# Designing an antibody against a Microviridae packaging protein

The target is a packaging protein from Microviridae: MILCKYTIYDSALEAYHQDYSLENDAIALRQFADMANEETQIAKNPEDYSLWRIGTFETTTGELTPEEPTCIAKAHERCDTIQKNKK

The starting antibody Fv, numbered sequentially along each chain: VH: QVQLVQSGAEVKKPGASVKVSCKASGYNFIMSEINWMRQAPGQGLEWMGWIFVYDDDLKYADKFQGRVTFTLDTSISTAYMELSRLRSDDTAVYYCARFLTGLGIYISYWGQGTLVTVSS VL: DVVMTQSPLSLPVTLGQPASISCRSSQSLLDSNGNTLLHWYLQKPGQSPQLLIYKVSNRASGVPDRFSGSGSGTDFTLKISRVEAEDVGVYYCMQSLQEPLTFGQGTKLEIK

Here is the predicted structure of the unmutated complex.
Amino acid sequence: MILCKYTIYDSALEAYHQDYSLENDAIALRQFADMANEETQIAKNPEDYSLWRIGTFETTTGELTPEEPTCIAKAHERCDTIQKNKK
Amino acid sequence: QVQLVQSGAEVKKPGASVKVSCKASGYNFIMSEINWMRQAPGQGLEWMGWIFVYDDDLKYADKFQGRVTFTLDTSISTAYMELSRLRSDDTAVYYCARFLTGLGIYISYWGQGTLVTVSS
Amino acid sequence: DVVMTQSPLSLPVTLGQPASISCRSSQSLLDSNGNTLLHWYLQKPGQSPQLLIYKVSNRASGVPDRFSGSGSGTDFTLKISRVEAEDVGVYYCMQSLQEPLTFGQGTKLEIK
């Protein structure tokens, strides 16, 4: 099974959180959105946080494949690259 | 404080359309999902669907597919539900509600409701 | 669709006495992560519904500890240890495992 790899960038610290794996961007976005509305640092300072996809992980082979980082979301505004084709 | 404030009651004739607004405040609106429900007089609750504000992804309940449209105006933190080709059994109180769980699986805040009456 | 069945539909209770409401689902509400997606709402007279209990047994913020939820699989119970006047209203269970999201028929709690 192919999982996507994600991380959260904290621009105030100029650092990334520990990476994690989820099935797809939609699940990652929903988890990130919940964090932005719970009692978290992301909720307190949404302008500092963004969600990034950075690669894939194959659970059968253990293969990690890096990809060019893609901004999935910012906690305070839409990314300019978000597509609206799912209506 | 989290608030969802809906537009006022409406009286419509059969065949018309209604558009209910739901203005959100007190939370990160763009990072949220809005659900729509209705409740006919003296009856229980019926789910109509959801819209996810960040990417406009949405789902309509099959019963309403083809008659209902969800839209957003993020500049004023407002969601809209439009129901077309109204009939008398569409008379109900319509609610907007917000998801607020890390697992994304329950509704925690509701608007005050909007009575829509459909009569000749 | 997942059918949610509540009993009783009408529940007259003496102030200070316990109350119990049952909810049964037509299928298990357990998800693949081990969460049971059953929630309870209270709709007080003239008000919109409000969240009371989420995921079977977790009280929402501001909900008194006299409210408790239990159950597993398809059978769930909401208990009020001592009914107060402010508890009057209609109680709904709701499942969020599958779309369409579905509610029980409601249990109207009244003071005798």
């Amino acid at each position: 099974m192919i999982l996507c790899k994600y991380t959260i960038y904290d621009s105030a610290l100029e650092a990334y959180h520990q990476d994690y794996s989820l099935e797809n961007d939609a699940i990652a976005l929903r988890q990130f959105a919940d964090m932005a509305n719970e009692e978290t640092q992301i909720a307190k300072n949404p302008e500092d946080y963004s969600l990034w996809r950075i690669g894939t992980f194959e659970t059968t082979t253990g293969e990690l494949t890096p990809e060019e980082p893609t901004c999935i979301a910012k906690a305070h505004e839409r990314c300019d690259t978000i597509q609206k084709n799912k209506k | 404080q989290v608030q969802l404030v809906q537009s006022g009651a409406e009286v419509k004739k059969p065949g018309a359309s209604v558009k209910v607004s739901c203005k959100a405040s007190g939370y990160n609106f763009i990072m949220s999902e809005i659900n729509w429900m209705r409740q006919a007089p003296g009856q229980g609750l019926e789910w109509m669907g959801w819209i996810f504000v960040y990417d406009d992804d949405l789902k309509y309940a099959d019963k309403f597919q083809g008659r209902v449209t969800f839209t957003l105006d993020t500049s004023i933190s407002t969601a809209y539900m439009e129901l077309s080709r109204l009939r008398s059994d569409d008379t109900a109180v319509y609610y907007c509600a917000r998801f607020l769980t890390g697992l994304g699986i329950y509704i925690s805040y509701w608007g005050q409701g909007t009575l829509v009456t459909v009569s000749s | 669709d997942v059918v949610m069945t509540q009993s009783p539909l009408s529940l007259p209770v003496t102030l200070g006495q316990p109350a119990s409401i049952s909810c049964r689902s037509s299928q298990s509400l357990l998800d693949s992560n081990g969460n049971t997606l059953l929630h309870w709402y209270l709709q007080k007279p003239g008000q919109s519904p409000q969240l009371l209990i989420y995921k079977v047994s977790n009280r929402a913020s501001g909900v008194p500890d006299r409210f408790s939820g239990s159950g597993s699989g398809t059978d769930f119970t909401l208990k009020i240890s001592r009914v107060e006047a402010e508890d009057v209203g209609v109680y709904y269970c709701m499942q969020s495992l599958q779309e369409p999201l579905t509610f029980g028929q409601g249990t109207k709690l009244e003071i005798k």

All structures and binding effects here are predictions, not measurements, and may be mistaken.

## Trial 1: What do heavy-chain Met31 to Leu and Leu100 to Arg do?

Result: The pair is predicted to improve binding and becomes the parent, the design that new substitutions build on. Leu31, like methionine, rests against target Phe32, Ala33 and Ala75 and hydrogen-bonds through its backbone to target Asn37. Arg100 forms a salt bridge with target Glu38, where leucine had no lasting contact. Either substitution could explain the gain.

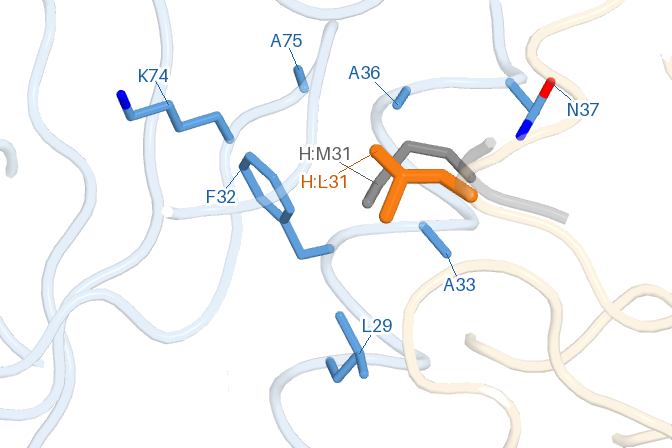
Heavy-chain Met31 to Leu near target Phe32, Ala33 and Ala75, with the old side chain gray, the new one orange and target residues blue. Here and below, any dashes link polar atoms that lie close in one sampled model; the text follows the consensus of the predictions, so the two can differ.

## Trial 2: How about heavy-chain Tyr27 to His and Leu103 to Tyr?

Result: The variant ranks lower, so the parent stays. Heavy-chain position 27 only grazes target Asn37 with either residue. Tyr103 loses leucine's backbone hydrogen bond to target Asp34, a possible cause of the drop.

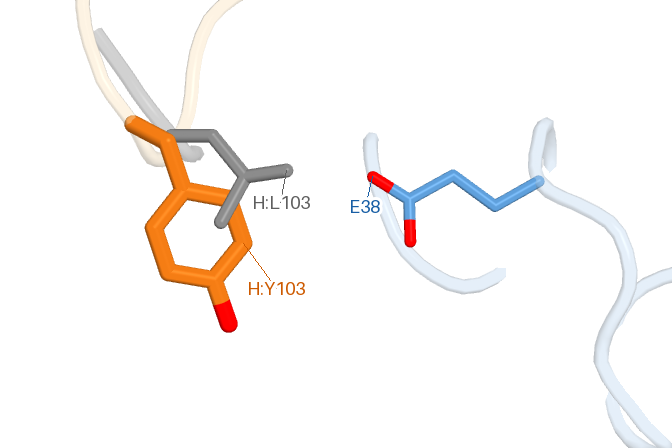
Heavy-chain Leu103 to Tyr beside target Glu38.

## Trial 3: What follows from heavy-chain Tyr54 to Asp and Asp55 to Tyr?

Result: Predicted affinity decreases sharply, and no reliable complex emerges. In the parent, Asp55 is peripheral, but Tyr54 lies against target Leu29, Ala73, Glu77, Arg78 and Ile82 and hydrogen-bonds to the target backbone at Lys74, Glu77 and Cys79. A short, charged aspartate probably cannot replace that ring and hydroxyl.

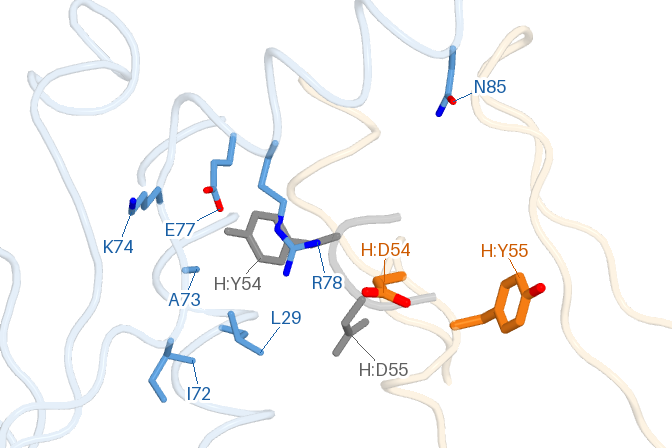
Heavy-chain Tyr54 to Asp and Asp55 to Tyr near target Leu29, Glu77 and Arg78.

## Trial 4: What does heavy-chain Leu31 to Ser do?

Result: It is predicted to impair binding severely. The antibody no longer docks convincingly. Small, polar serine presumably cannot cover the nonpolar patch of target Phe32, Ala33 and Ala75.

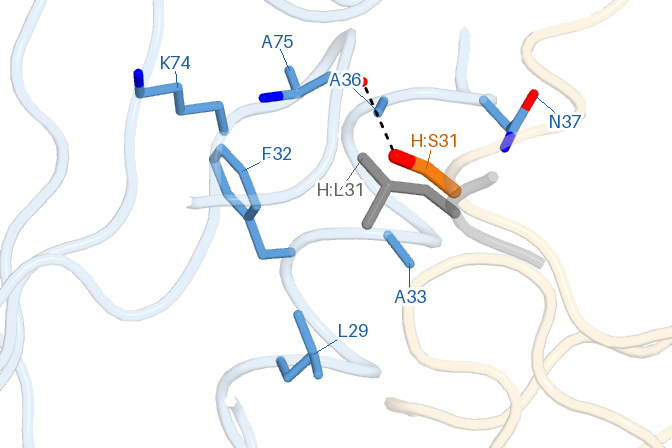
Heavy-chain Leu31 to Ser near target Phe32, Ala33 and Ala75.

## Trial 5: How does heavy-chain Ile30 to Leu fare?

Result: It scores above the parent and is carried forward. Isoleucine leans on target His76 and Glu77, while leucine meets target Glu77 and Arg78. The two side chains are equal in size, so leucine's branching may simply fit this loop better.

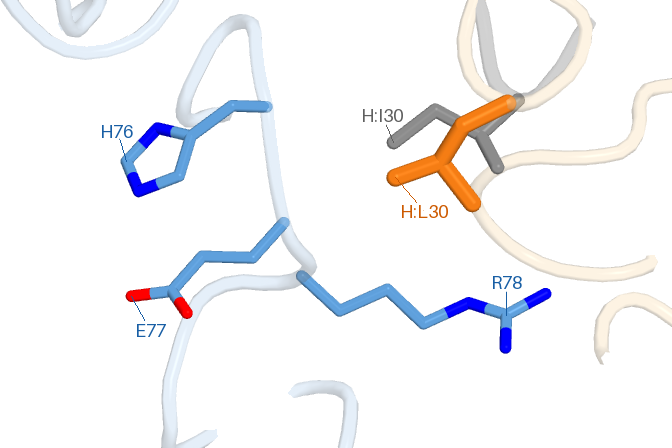
Heavy-chain Ile30 to Leu beside target His76, Glu77 and Arg78.

## Trial 6: What about heavy-chain Leu31 to Asn and Asp56 to Leu?

Result: The pair ranks far lower, with no trustworthy bound structure. Asn31 puts a polar amide where leucine covered nonpolar surface, and Leu56 lacks the charge that paired aspartate with target Lys86. Both could contribute.

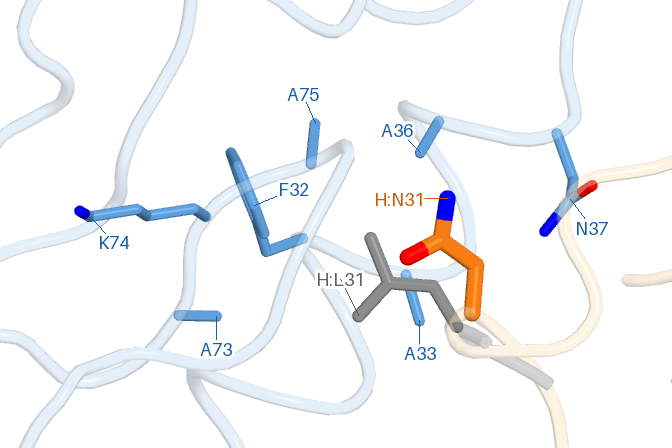
Heavy-chain Leu31 to Asn, laid onto the parent's pose, near target Phe32, Ala33 and Ala36.

## Trial 7: What happens with heavy-chain Tyr54 to Gln?

Result: This substitution is predicted to diminish binding greatly, and the antibody's placement becomes uncertain. Glutamine can form hydrogen bonds, but it probably lacks the broad, rigid surface that tyrosine sets between target Leu29 and the target loop around Arg78.

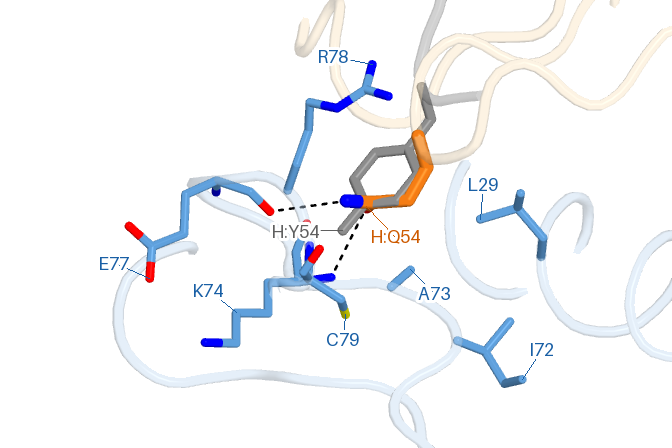
Heavy-chain Tyr54 to Gln among target Leu29, Lys74, Glu77 and Cys79.

## Trial 8: What do heavy-chain Phe52 to Trp and Gly102 to Arg do?

Result: They score below the parent. Trp52 keeps phenylalanine's contacts with target Arg30 and Ala33 but loses target Leu29, so the larger ring may fit this helix less well. Arg102 finds no stable partner, whereas glycine brushed target Asp34.

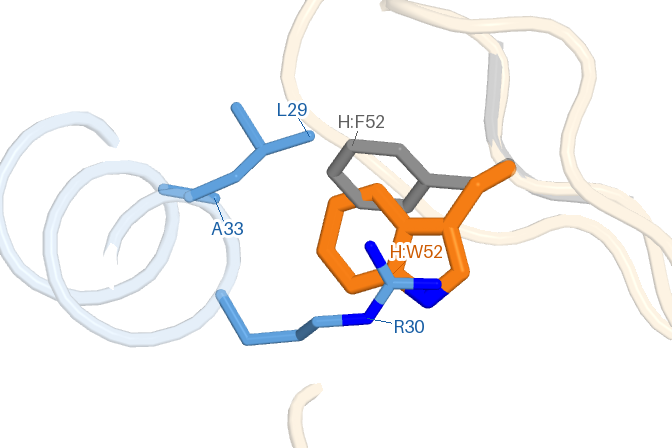
Heavy-chain Phe52 to Trp beside target Leu29, Arg30 and Ala33.

## Trial 9: How about heavy-chain Phe52 to Gly and Asp55 to Thr?

Result: Predicted affinity decreases steeply, and the binding mode is unresolved. Glycine removes the ring that covered target Leu29, Arg30 and Ala33. That seems the likelier cause, since Asp55 only skims the target in this parent.

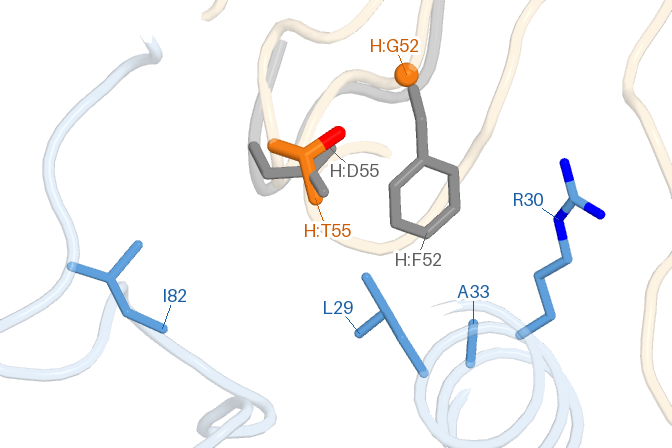
Heavy-chain Phe52 to Gly and Asp55 to Thr near target Leu29, Arg30, Ala33 and Ile82.

## Trial 10: What comes of heavy-chain Leu31 to Phe, Asp56 to Glu and Leu103 to Phe?

Result: The trio ranks far below the parent. Phe31 retains leucine's contacts, Glu56 moves the salt bridge from target Lys86 to Arg78, and Phe103 gains contact with target Gln31, Asp34 and Met35. Heavy-chain Arg98 leaves target Asn37, but the contacts do not explain so large a fall.

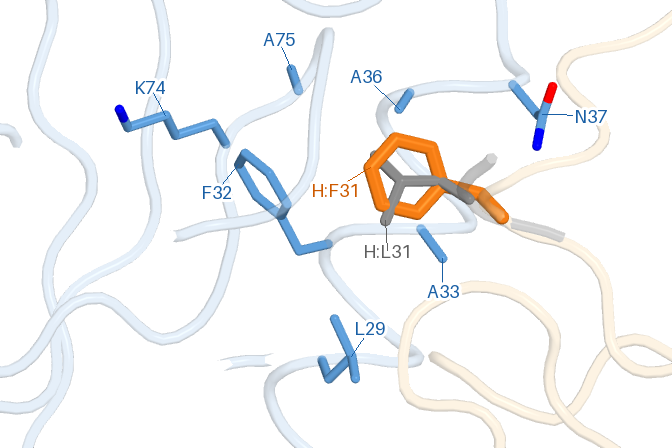
Heavy-chain Leu31 to Phe near target Phe32, Ala36 and Ala75.

## Trial 11: What comes of heavy-chain Asp56 to Glu, Arg100 to Leu and Ile105 to Gln?

Result: Together they are predicted to boost binding, and the variant becomes the parent. The longer Glu56 pairs with target Arg78 in place of Lys86. Arg100 had already lost its bridge to target Glu38, so restoring leucine may cost little. Heavy-chain position 105 has no persistent contact either way.

Elsewhere, heavy-chain Asp55 gains a salt bridge to target Arg30, and the backbones of heavy-chain Leu103 and Gly104 hydrogen-bond to target Asp34. The loops may sit better overall, but no single substitution can take the credit.

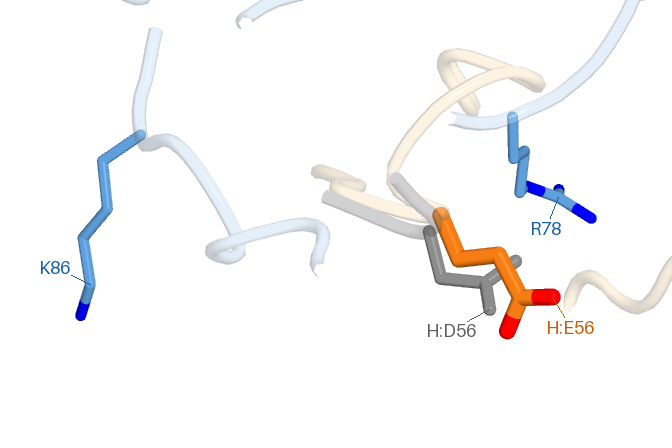
Heavy-chain Asp56 to Glu with target Arg78 and Lys86.

## Trial 12: How do heavy-chain Tyr54 to Thr and Leu100 to Tyr fare?

Result: They score far below the parent. Thr54 keeps the backbone hydrogen bond to target Arg78 but none of tyrosine's side-chain interactions. Tyr100 makes only glancing contact with target Asp34 and Asn37, which probably offers little compensation.

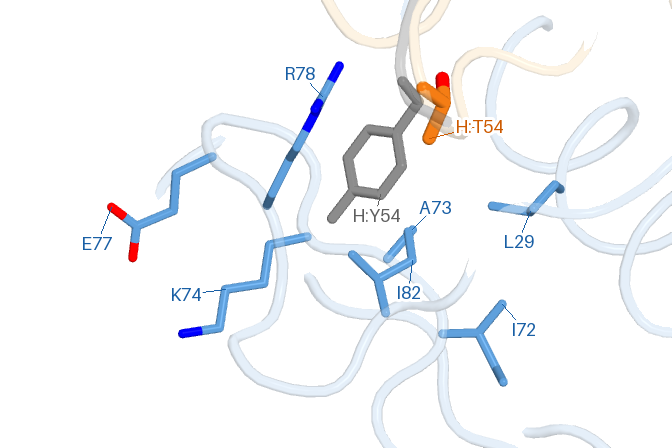
Heavy-chain Tyr54 to Thr near target Leu29, Arg78 and Ile82.

## Trial 13: What about heavy-chain Tyr54 to Asn, Phe99 to Leu and Leu103 to Gly?

Result: Predicted affinity decreases. Asn54 holds on to target Leu29 and Arg78 but loses tyrosine's other partners, and Gly103 gives up target Gln31. Heavy-chain position 99 still has no steady contact. Salt bridges from heavy-chain Asp55 and Asp57 to target Arg30 also disappear, so the cost may be spread over several sites.

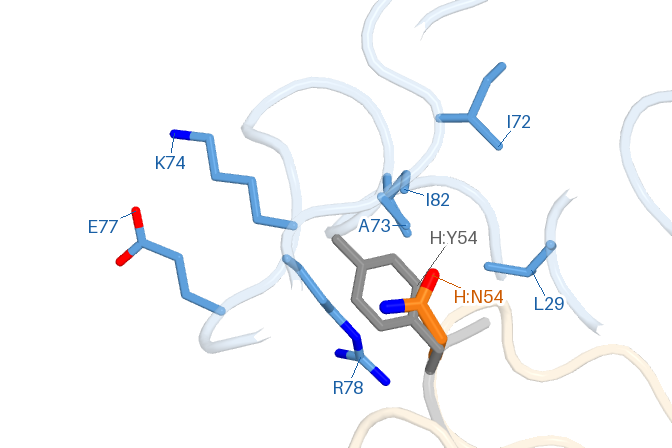
Heavy-chain Tyr54 to Asn near target Leu29, Glu77 and Arg78.

## Trial 14: What do heavy-chain Phe52 to Gln and Glu56 to Gln do?

Result: They are predicted to impair binding strongly. Gln52 no longer engages target Leu29, Arg30 or Ala33, and neutral Gln56 cannot form the salt bridge to target Arg78. Lost packing and lost charge pairing plausibly add up.

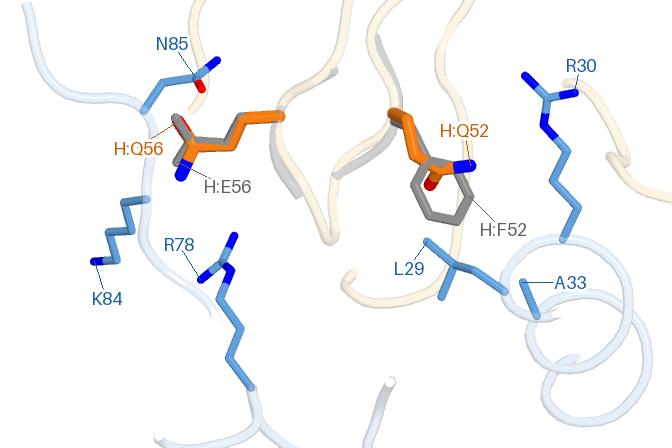
Heavy-chain Phe52 to Gln and Glu56 to Gln near target Leu29, Arg30, Ala33 and Arg78.

## Trial 15: What happens with heavy-chain Leu30 to Ile and Leu31 to Phe?

Result: The variant ranks much lower. Ile30 undoes trial 5 and loses target Arg78. Phe31 covers the same patch as leucine but drops the backbone hydrogen bond to target Asn37, while heavy-chain Tyr54 loses contacts with target Lys74, Glu77 and Ile82. The bulkier ring may nudge the interface out of register.

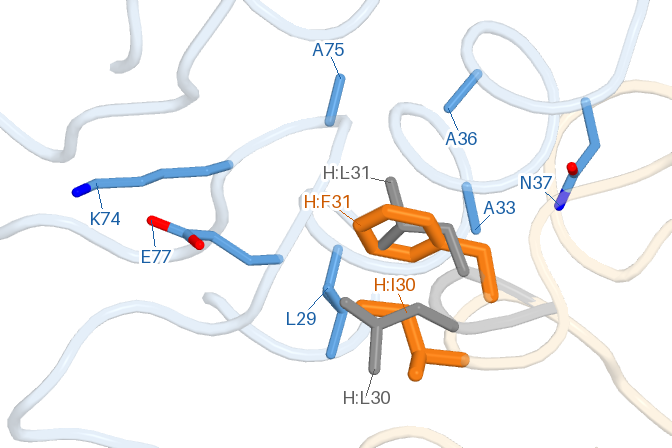
Heavy-chain Leu30 to Ile and Leu31 to Phe near target Asn37, Ala75 and Glu77.

## Trial 16: How about heavy-chain Trp50 to Val and Leu100 to Arg, with light-chain Glu99 to Trp?

Result: The combination scores far below the parent and yields no dependable complex. None of the replaced residues had more than a faint target contact, so contacts leave this unexplained. Trp50 might help support the antibody's own loops.

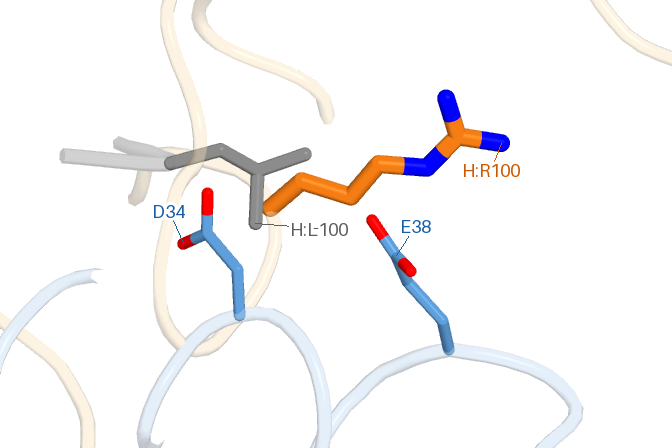
Heavy-chain Leu100 to Arg, laid onto the parent's pose, near target Asp34 and Glu38.

## Trial 17: What follows from heavy-chain Asn28 to Ser and Tyr54 to Val?

Result: The pair is predicted to diminish binding substantially. Ser28 still hydrogen-bonds to the backbone of target Ala75 but loses target Asn37. Val54 retains only target Leu29 and its backbone bond to target Arg78, and heavy-chain Val53 and Glu56 both let go of that arginine. Valine is probably too small to anchor this region.

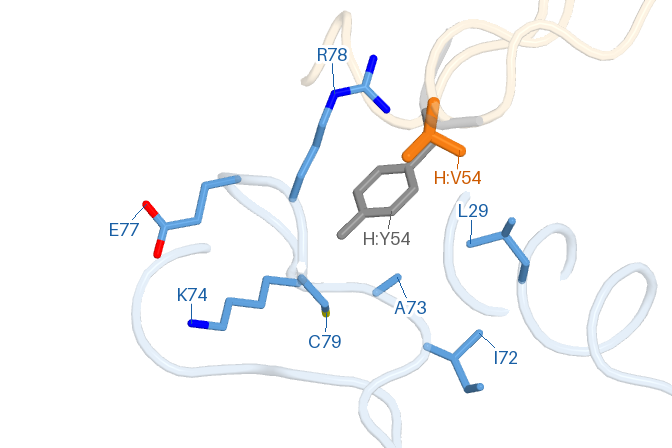
Heavy-chain Tyr54 to Val near target Leu29, Arg78 and Cys79.

## The final design

The best design comes from trial 11: VH: QVQLVQSGAEVKKPGASVKVSCKASGYNFLLSEINWMRQAPGQGLEWMGWIFVYDEDLKYADKFQGRVTFTLDTSISTAYMELSRLRSDDTAVYYCARFLTGLGQYISYWGQGTLVTVSS VL: DVVMTQSPLSLPVTLGQPASISCRSSQSLLDSNGNTLLHWYLQKPGQSPQLLIYKVSNRASGVPDRFSGSGSGTDFTLKISRVEAEDVGVYYCMQSLQEPLTFGQGTKLEIK

It carries heavy-chain Ile30 to Leu, Met31 to Leu, Asp56 to Glu and Ile105 to Gln. It ranks far above the start in predicted binding, and its interface is modelled with moderate confidence.

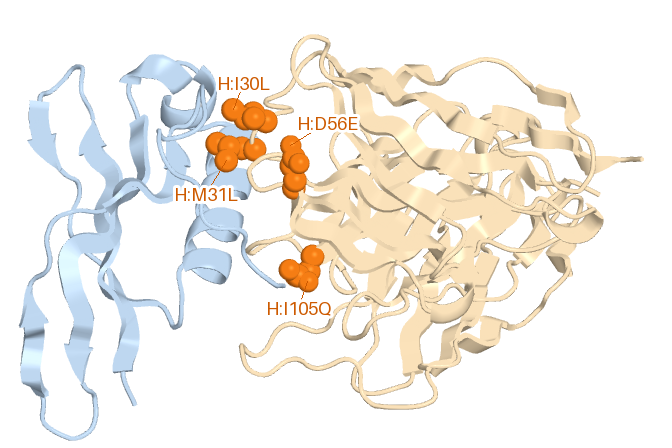
The final complex, with the target pale blue, the antibody pale orange and side chains that differ from the start as orange spheres.

## What this target wants

The predictions favor an interface carried by the heavy chain. Its centerpiece is Tyr54, whose ring packs between target Leu29 and the loop around target Arg78 while its hydroxyl bonds to the target backbone. Heavy-chain Leu31 suits the nonpolar patch around target Phe32, heavy-chain Phe52 covers target Leu29, Arg30 and Ala33, and leucine outranks isoleucine at heavy-chain position 30.

Around this core, the favored design sets acids against target arginines: heavy-chain Asp55 and Asp57 against Arg30, and heavy-chain Glu56 against Arg78. Backbone hydrogen bonds tie heavy-chain Asn28 and Leu31 to target Asn37, and heavy-chain residues 101 to 104 to target Asp34.

The predictions argue against replacing heavy-chain Tyr54 or Phe52, making heavy-chain position 31 polar or aromatic, and removing the charge at heavy-chain position 56. Among these, only Tyr54 to Gln and Leu31 to Ser are tested alone, so the other warnings are less certain.